A nanobody against a helix-turn-helix protein

A binder on a small helical protein must cover greasy side chains without stranding the charged and polar groups between them, since each group stripped of water needs a new partner. The target here is a DNA-binding helix-turn-helix protein, or possibly one domain of it. All structures and binding outcomes are computed, and none has been tested by experiment.

Target: MHVRKFFKFVYHTINAVTFGGASMTEAELIIDRLYSLMRERNLTVNRLATLANITPSSLSSLIYRKSVPRVDMLHALCSALGITVHDFFDFPPYNEVEK

Starting nanobody: QVQLVESGGGLVQAGASLRLSCAASGSIDGYGFNFMGWYRQAPGKQRELVAAIDIGEGITNYADSVKGRFTISRDRAKNMVYLQMNSLKPEDTAVYYCNFRVYKGGRFQDSWGQGTQVTVSS

Folding the sequences together gives this model.
Amino acid sequence: MHVRKFFKFVYHTINAVTFGGASMTEAELIIDRLYSLMRERNLTVNRLATLANITPSSLSSLIYRKSVPRVDMLHALCSALGITVHDFFDFPPYNEVEK
Amino acid sequence: QVQLVESGGGLVQAGASLRLSCAASGSIDGYGFNFMGWYRQAPGKQRELVAAIDIGEGITNYADSVKGRFTISRDRAKNMVYLQMNSLKPEDTAVYYCNFRVYKGGRFQDSWGQGTQVTVSS
């Protein structure tokens, strides 16, 4: 049991309930993960889009509009980041099964 | 905190041009993803995105209905964002709002201007 993961999950859930669902969505979780991975690699939106063979506008629009990417776009982004789709989702809640 | 003030709205004939301006004041220093943009809302309709620009990289995005007619631009030195609206149509009639969107603390936060009316008569 990972107590640190439990606290992070509980905090997220409490915020969603407390503020009427204006908390983190699936898109926000994915964009947060994407931001973290880009920061680790010192990547800009322009550079990541180039590496993923997508337009910078497509990537910027996904971020700005808080869109959930389709699996094909997500796979292209992960390939550009040098990770698997499995690695991309290795964070709560996606790497856990809640009881 | 960011305060946004729009200007440049008005009443024009179909086919005319207008340029909207948005002055940003206060702290614009967000980290992560930072955007400025324009939304519009016609009576009885939902507020819709018109155009957005990434503050750091200048990457632009447009609604399909305005592509080729509208151009968003930024003057970083003056903290200004502009919307050049060409070939205006009656369908473009709306209140236009300036928006500042910042990614902070795992969430997006929005600041809005008070809006400027654009009316396009046929």
């Amino acid at each position: 049991m990972h107590v640190r993961k439990f606290f992070k999950f509980v905090y997220h859930t409490i915020n969603a309930v407390t503020f009427g669902g204006a908390s983190m969505t699936e898109a926000e979780l994915i964009i947060d993960r994407l931001y973290s991975l880009m920061r680790e690699r010192n990547l800009t939106v322009n550079r990541l889009a180039t590496l993923a063979n997508i337009t910078p506008s497509s990537l910027s629009s996904l971020i700005y509009r808080k869109s959930v990417p389709r699996v094909d776009m997500l796979h292209a982004l992960c390939s550009a980041l040098g990770i698997t789709v499995h690695d991309f989702f290795d964070f709560p809640p996606y790497n856990e099964v809640e009881k | 905190q960011v305060q946004l003030v729009e200007s440049g709205g008005g009443l024009v004939q179909a086919g005319a041009s207008l340029r909207l301006s948005c002055a940003a004041s206060g702290s614009i220093d967000g980290y992560g993803f930072n955007f400025m943009g324009w939304y519009r809302q016609a009576p009885g309709k939902q507020r819709e995105l018109v155009a957005a620009i990434d503050i750091g990289e200048g990457i632009t995005n447009y609604a399909d209905s305005v592509k080729g007619r509208f151009t968003i631009s930024r003057d970083r030195a003056k903290n200004m964002v502009y919307l050049q609206m060409n070939s205006l149509k009656p369908e473009d009639t709306a209140v236009y709002y300036c928006n500042f969107r910042v990614y902070k603390g795992g969430r997006f936060q929005d600041s809005w201007g008070q809006g400027t009316q654009v009316t396009v008569s046929s």

Residues are numbered sequentially along each chain, without an antibody numbering scheme. Every swap is in the binder, and each variant is built on and compared with the running best.

The first variant swaps N to K at position 34 in CDR1, and Y to F at 103 and G to R at 105 in CDR3. Of the old residues, only Y103 has a steady contact, with target D32. Computed binding goes up, and this becomes the running best. F103 adds target E28 and I31, R105 grazes target F19, and K34 finds no steady partner. Shedding the hydroxyl may help the ring settle, though the credit cannot be divided.

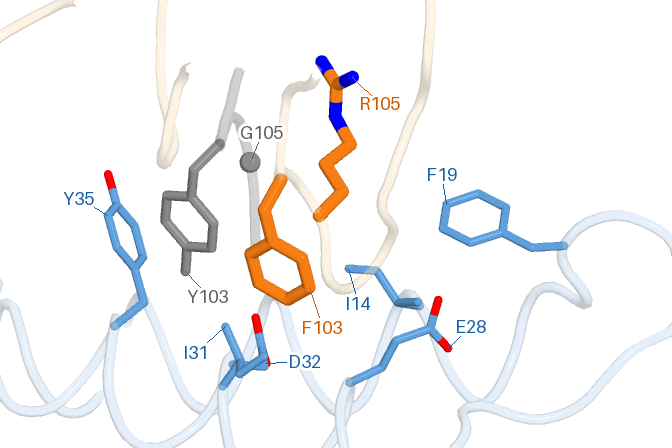
Y to F at 103 and G to R at 105 near target F19, E28, I31 and D32, with old side chains gray, new ones orange and target residues blue. Throughout, dashed lines are the polar contacts of just the one model drawn; the description keeps to bonds found in a majority of the models.

Next come E to K at position 57 in CDR2, R to Y at 101 and R to A at 107. E57 hydrogen-bonds to target T44, N46 and the V45 and N46 backbone. R101 binds the backbone of target Y64, and R107 that of target A22. The swaps are predicted to diminish binding sharply. No reliable pose emerges, plausibly because three polar anchors change together.

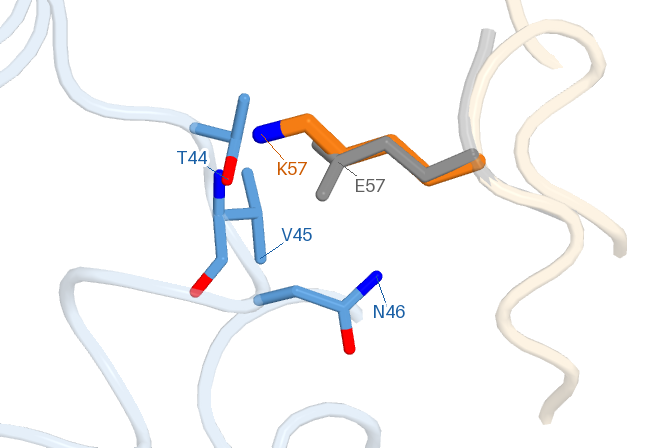
E to K at 57, laid onto the earlier pose, beside target T44, V45 and N46.

Another variant combines E to N at position 57, I to Q at 59 and R to M at 101. Besides the two anchors, this alters an isoleucine lying against target V45, N46, P56, S57 and S60. Computed binding falls steeply, again without a dependable pose. Shorter, neutral asparagine may be a poor substitute for the carboxylate, but the other swaps could matter as much.

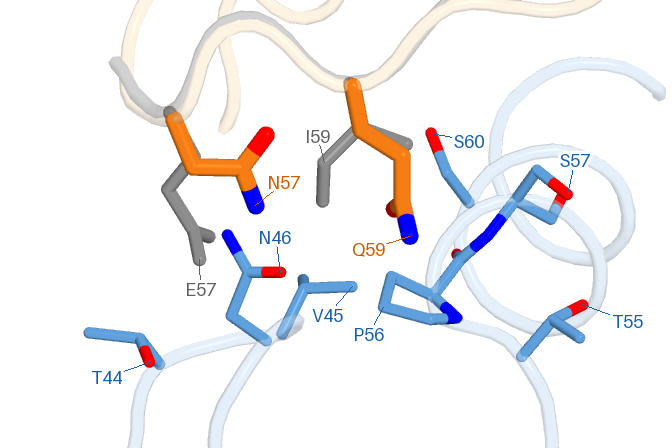
E to N at 57 and I to Q at 59, laid onto the earlier pose, near target T44, V45, N46 and P56.

G to S at position 37 is paired with F to I at 103. The glycine skims target Y64, while the ring covers target E28, I31 and D32. Computed binding goes down. S37 hydrogen-bonds to Y64, but I103 shifts to target I63 and Y64, and binder F33 loses target V45. The new bond apparently cannot repay the disturbed packing.

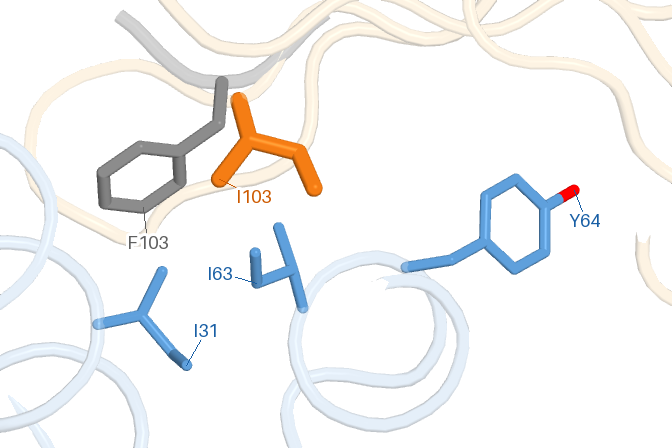
F to I at 103, with the old binder laid onto the new pose, near target I31, I63 and Y64.

Y to F at position 31 and G to D at 106 replace a tyrosine resting on target R39 and a glycine brushing target M24, E28 and D32. The pair is predicted to diminish binding. F31 only grazes target Y35 and R39, while D106 meets M24. An acid may be unwelcome so near two target carboxylates.

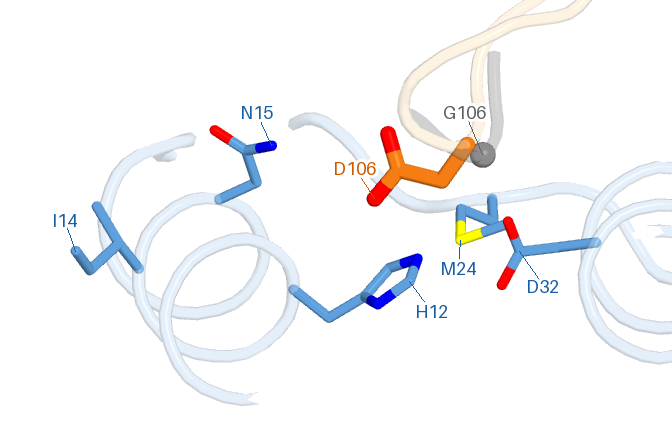
G to D at 106, with target M24 and D32 among its neighbours.

The next swaps are I to L at position 59 and R to G at 107. I59 spans target V45 to S60, and R107 touches target F19 and A22. Computed binding drops far below the running best. L59 loses target N46 and S57, G107 makes only faint contacts, and binder E57 loses hydrogen bonds to target T44 and N46. Both ends of the interface seem to loosen.

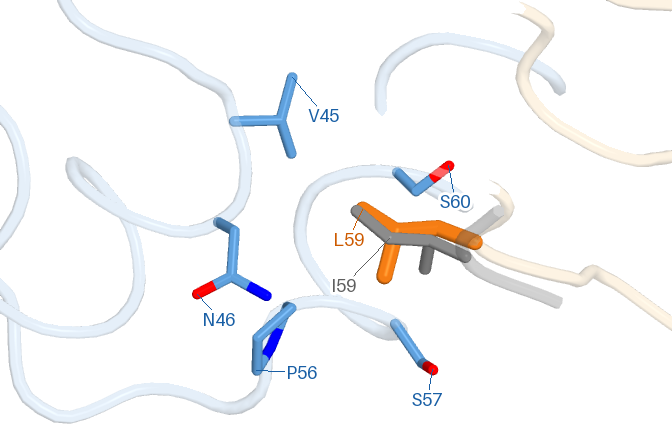
I to L at 59 among target V45, N46, P56, S57 and S60.

Within CDR3, F to Y at position 103, R to K at 105 and G to S at 106 alter the ring on target E28, I31 and D32 and two lightly engaged neighbours. Computed binding declines. Y103 hydrogen-bonds to the D32 backbone but leaves E28, and K105 and S106 stay peripheral. The hydroxyl's bond may be worth less than the lost packing.

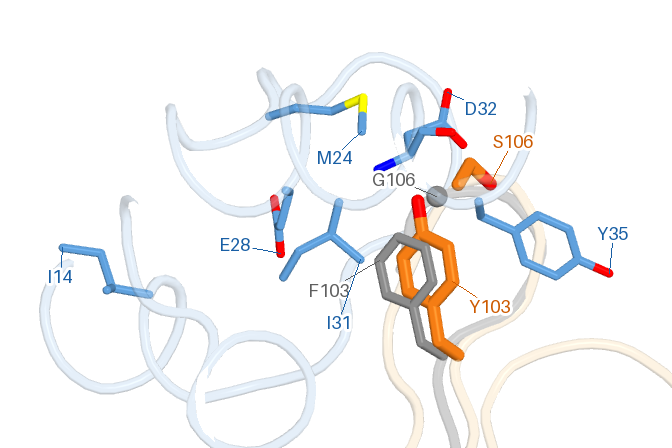
F to Y at 103 and G to S at 106 near target M24, E28, I31 and D32.

In CDR1, Y to R at position 31 and G to S at 32 replace the contact with target R39 and a glycine whose backbone binds target Y35. This is predicted to diminish binding. R31 takes over the backbone bond but brings its positive charge near R39, a likely source of repulsion, and S32 scarcely reaches Y35.

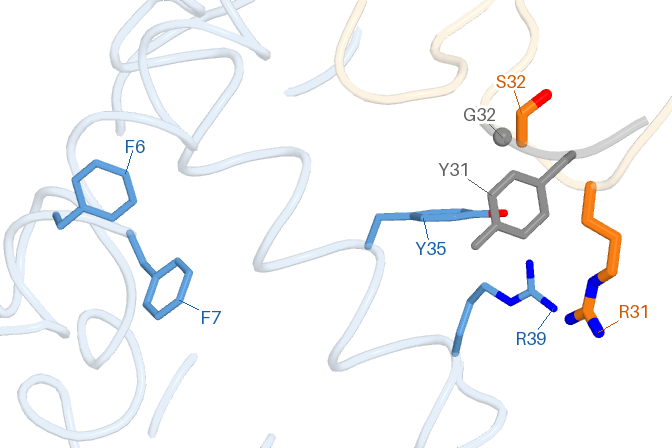
Y to R at 31 and G to S at 32 beside target Y35 and R39.

Y to I at position 31, F to V at 103 and R to H at 107 change residues touching target R39, the E28 to D32 patch, and F19 and A22, respectively. Down goes computed binding. I31 rests on target Y35 and H107 hydrogen-bonds to E28, but V103 reaches only target I63, and binder F108 leaves target E28 and I31. Smaller side chains probably let CDR3 slip.

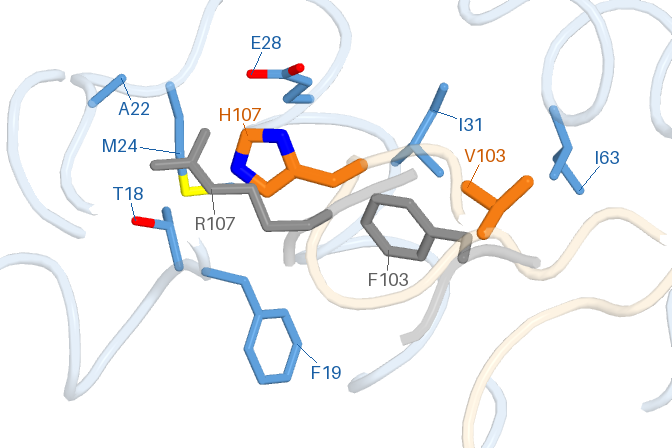
F to V at 103 and R to H at 107 near target F19, E28, I31 and I63.

F to L at position 103 comes with G in place of R at 105, removing the ring on target E28, I31 and D32 and a glancing contact with target F19. Computed binding goes down. L103 holds no steady contact, and G105 just brushes D32. Greasiness alone seems insufficient at 103, where a flat ring may fit better.

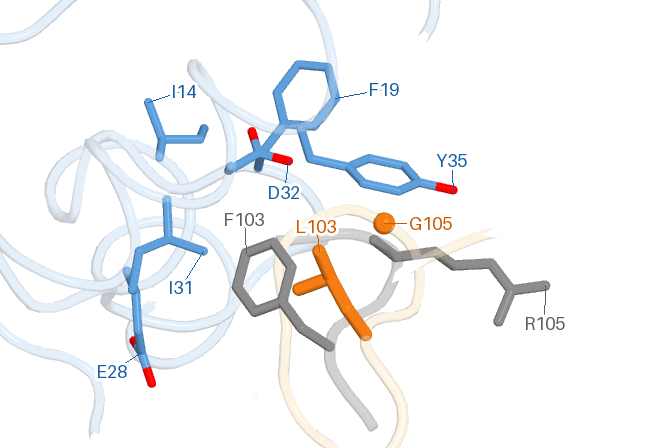
F to L at 103 and R to G at 105 near target F19, E28, I31 and D32.

E to F at position 57 and F to Y at 103 alter the hydrogen bonds around target V45 and the packing on target I31. The variant is predicted to diminish binding greatly, and its pose is unresolved. Earlier designs dock with Y103, so suspicion falls on F57, whose side chain cannot replace those bonds.

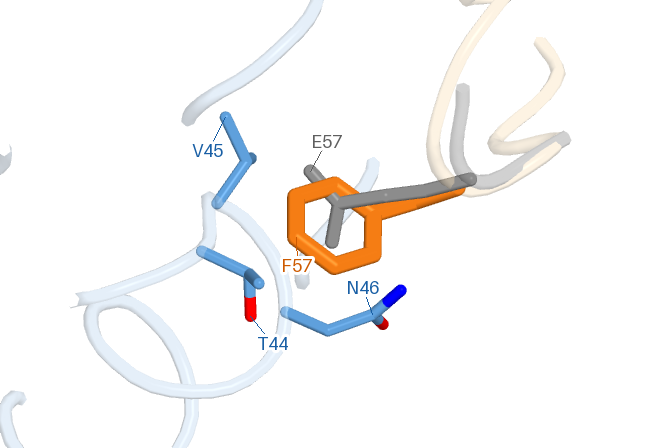
E to F at 57, laid onto the earlier pose, beside target T44, V45 and N46.

Y to P at position 31 and T to K at 60 replace the ring on target R39 and a threonine skimming target S57. They are predicted to boost binding, and both enter the running best. P31 grazes target Y35, and K60 remains marginal at S57. The contacts do not explain the gain, though proline might stiffen CDR1.

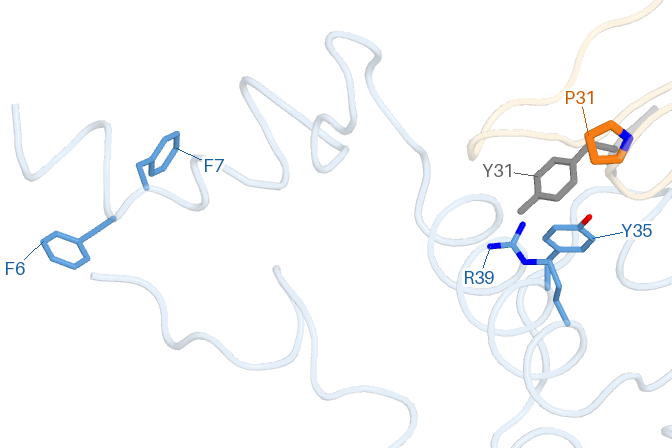
Y to P at 31 near target Y35 and R39.

I to L at position 59 returns, with N to V at 61. I59 spans target V45 to S60, and N61 lies on target S61. Computed binding falls. V61 keeps its contact, but L59 again loses target N46 and S57, and binder E57 a bond to N46. The repetition suggests that isoleucine's branching suits this spot.

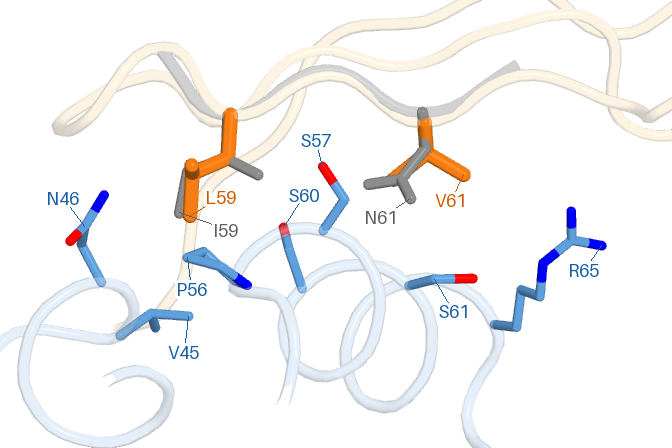
I to L at 59 and N to V at 61 near target N46, P56, S57 and S61.

G to D at position 56 and K to R at 104 involve residues with no steady target contact. Computed binding goes up, making this the running best. Neither new residue settles on the target either, so the contacts leave the gain unexplained.

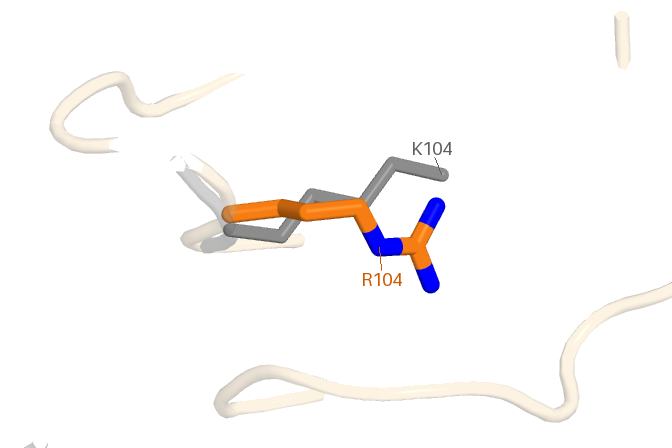
K to R at 104, with no target residue close enough to draw.

Another variant makes F to W at position 33, N to L at 61 and N to Y at 99. F33 nestles among target I31, Y35, M38, V45 and I63, N61 touches target S61, and N99 hydrogen-bonds to target Y64. Computed binding plunges. Yet W33 adds target L34, L61 spreads to target S57, S60 and Y64, and Y99 retains the bond. The extra bulk may crowd an already filled interface.

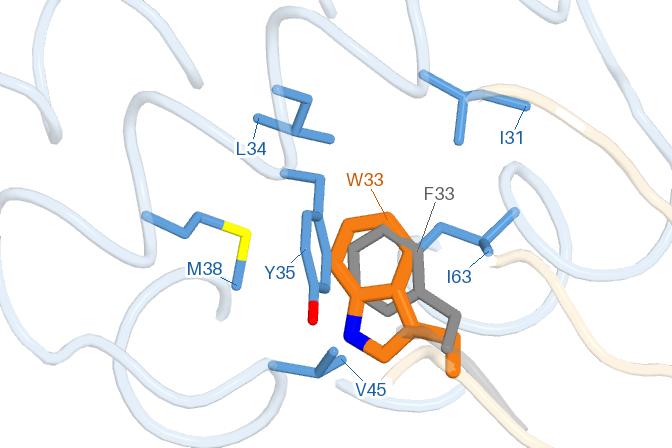
F to W at 33 among target I31, L34, Y35, M38, V45 and I63.

P to G at position 31 and R to G at 105 remove a proline grazing target Y35 and an arginine now without a steady partner. Computed binding is essentially unchanged, so the running best stands. G31 still grazes Y35, and G105 stays unengaged. Neither side chain appears essential here, which weakens the case for proline stiffening.

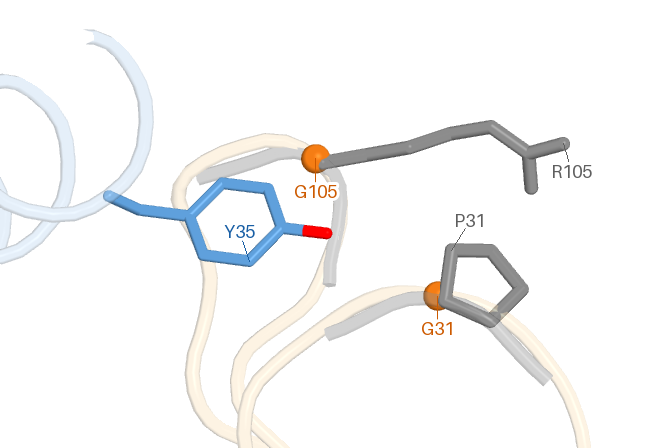
P to G at 31 and R to G at 105, with target Y35.

The overall best carries P31, K34, D56, K60, F103, R104 and R105. It has a confidently modelled interface and is predicted to bind far better than the start.

Final nanobody: QVQLVESGGGLVQAGASLRLSCAASGSIDGPGFKFMGWYRQAPGKQRELVAAIDIDEGIKNYADSVKGRFTISRDRAKNMVYLQMNSLKPEDTAVYYCNFRVFRRGRFQDSWGQGTQVTVSS

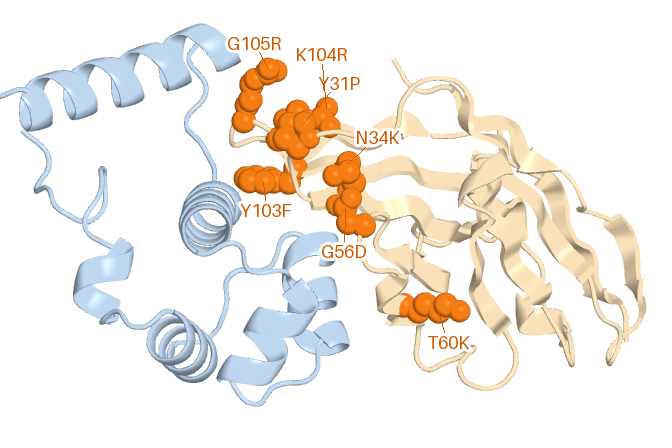
The final complex, with the target pale blue, the binder pale orange and side chains that differ from the start as orange spheres.

The predictions favor a binder that fills the hollow formed by target I31, Y35, M38, V45 and I63 with F33, and surrounds target Y64 with F35, Y39, L49, A52, N99 and R101. In CDR2 they favor a carboxylate at 57 to accept hydrogen bonds from the target V45 and N46 backbone, with isoleucine at 59. In CDR3 they favor phenyl rings at 103 and 108, and complementary charges, with R107 pairing with target E28 and D110 with target K66.

They disfavor replacing E57, aliphatic residues at 103, leucine at 59, added bulk in the core, and like charges near target R39 or the E28 and D32 patch. Because swaps always come in groups, these preferences remain inferences, and extra contacts alone do not promise better computed binding.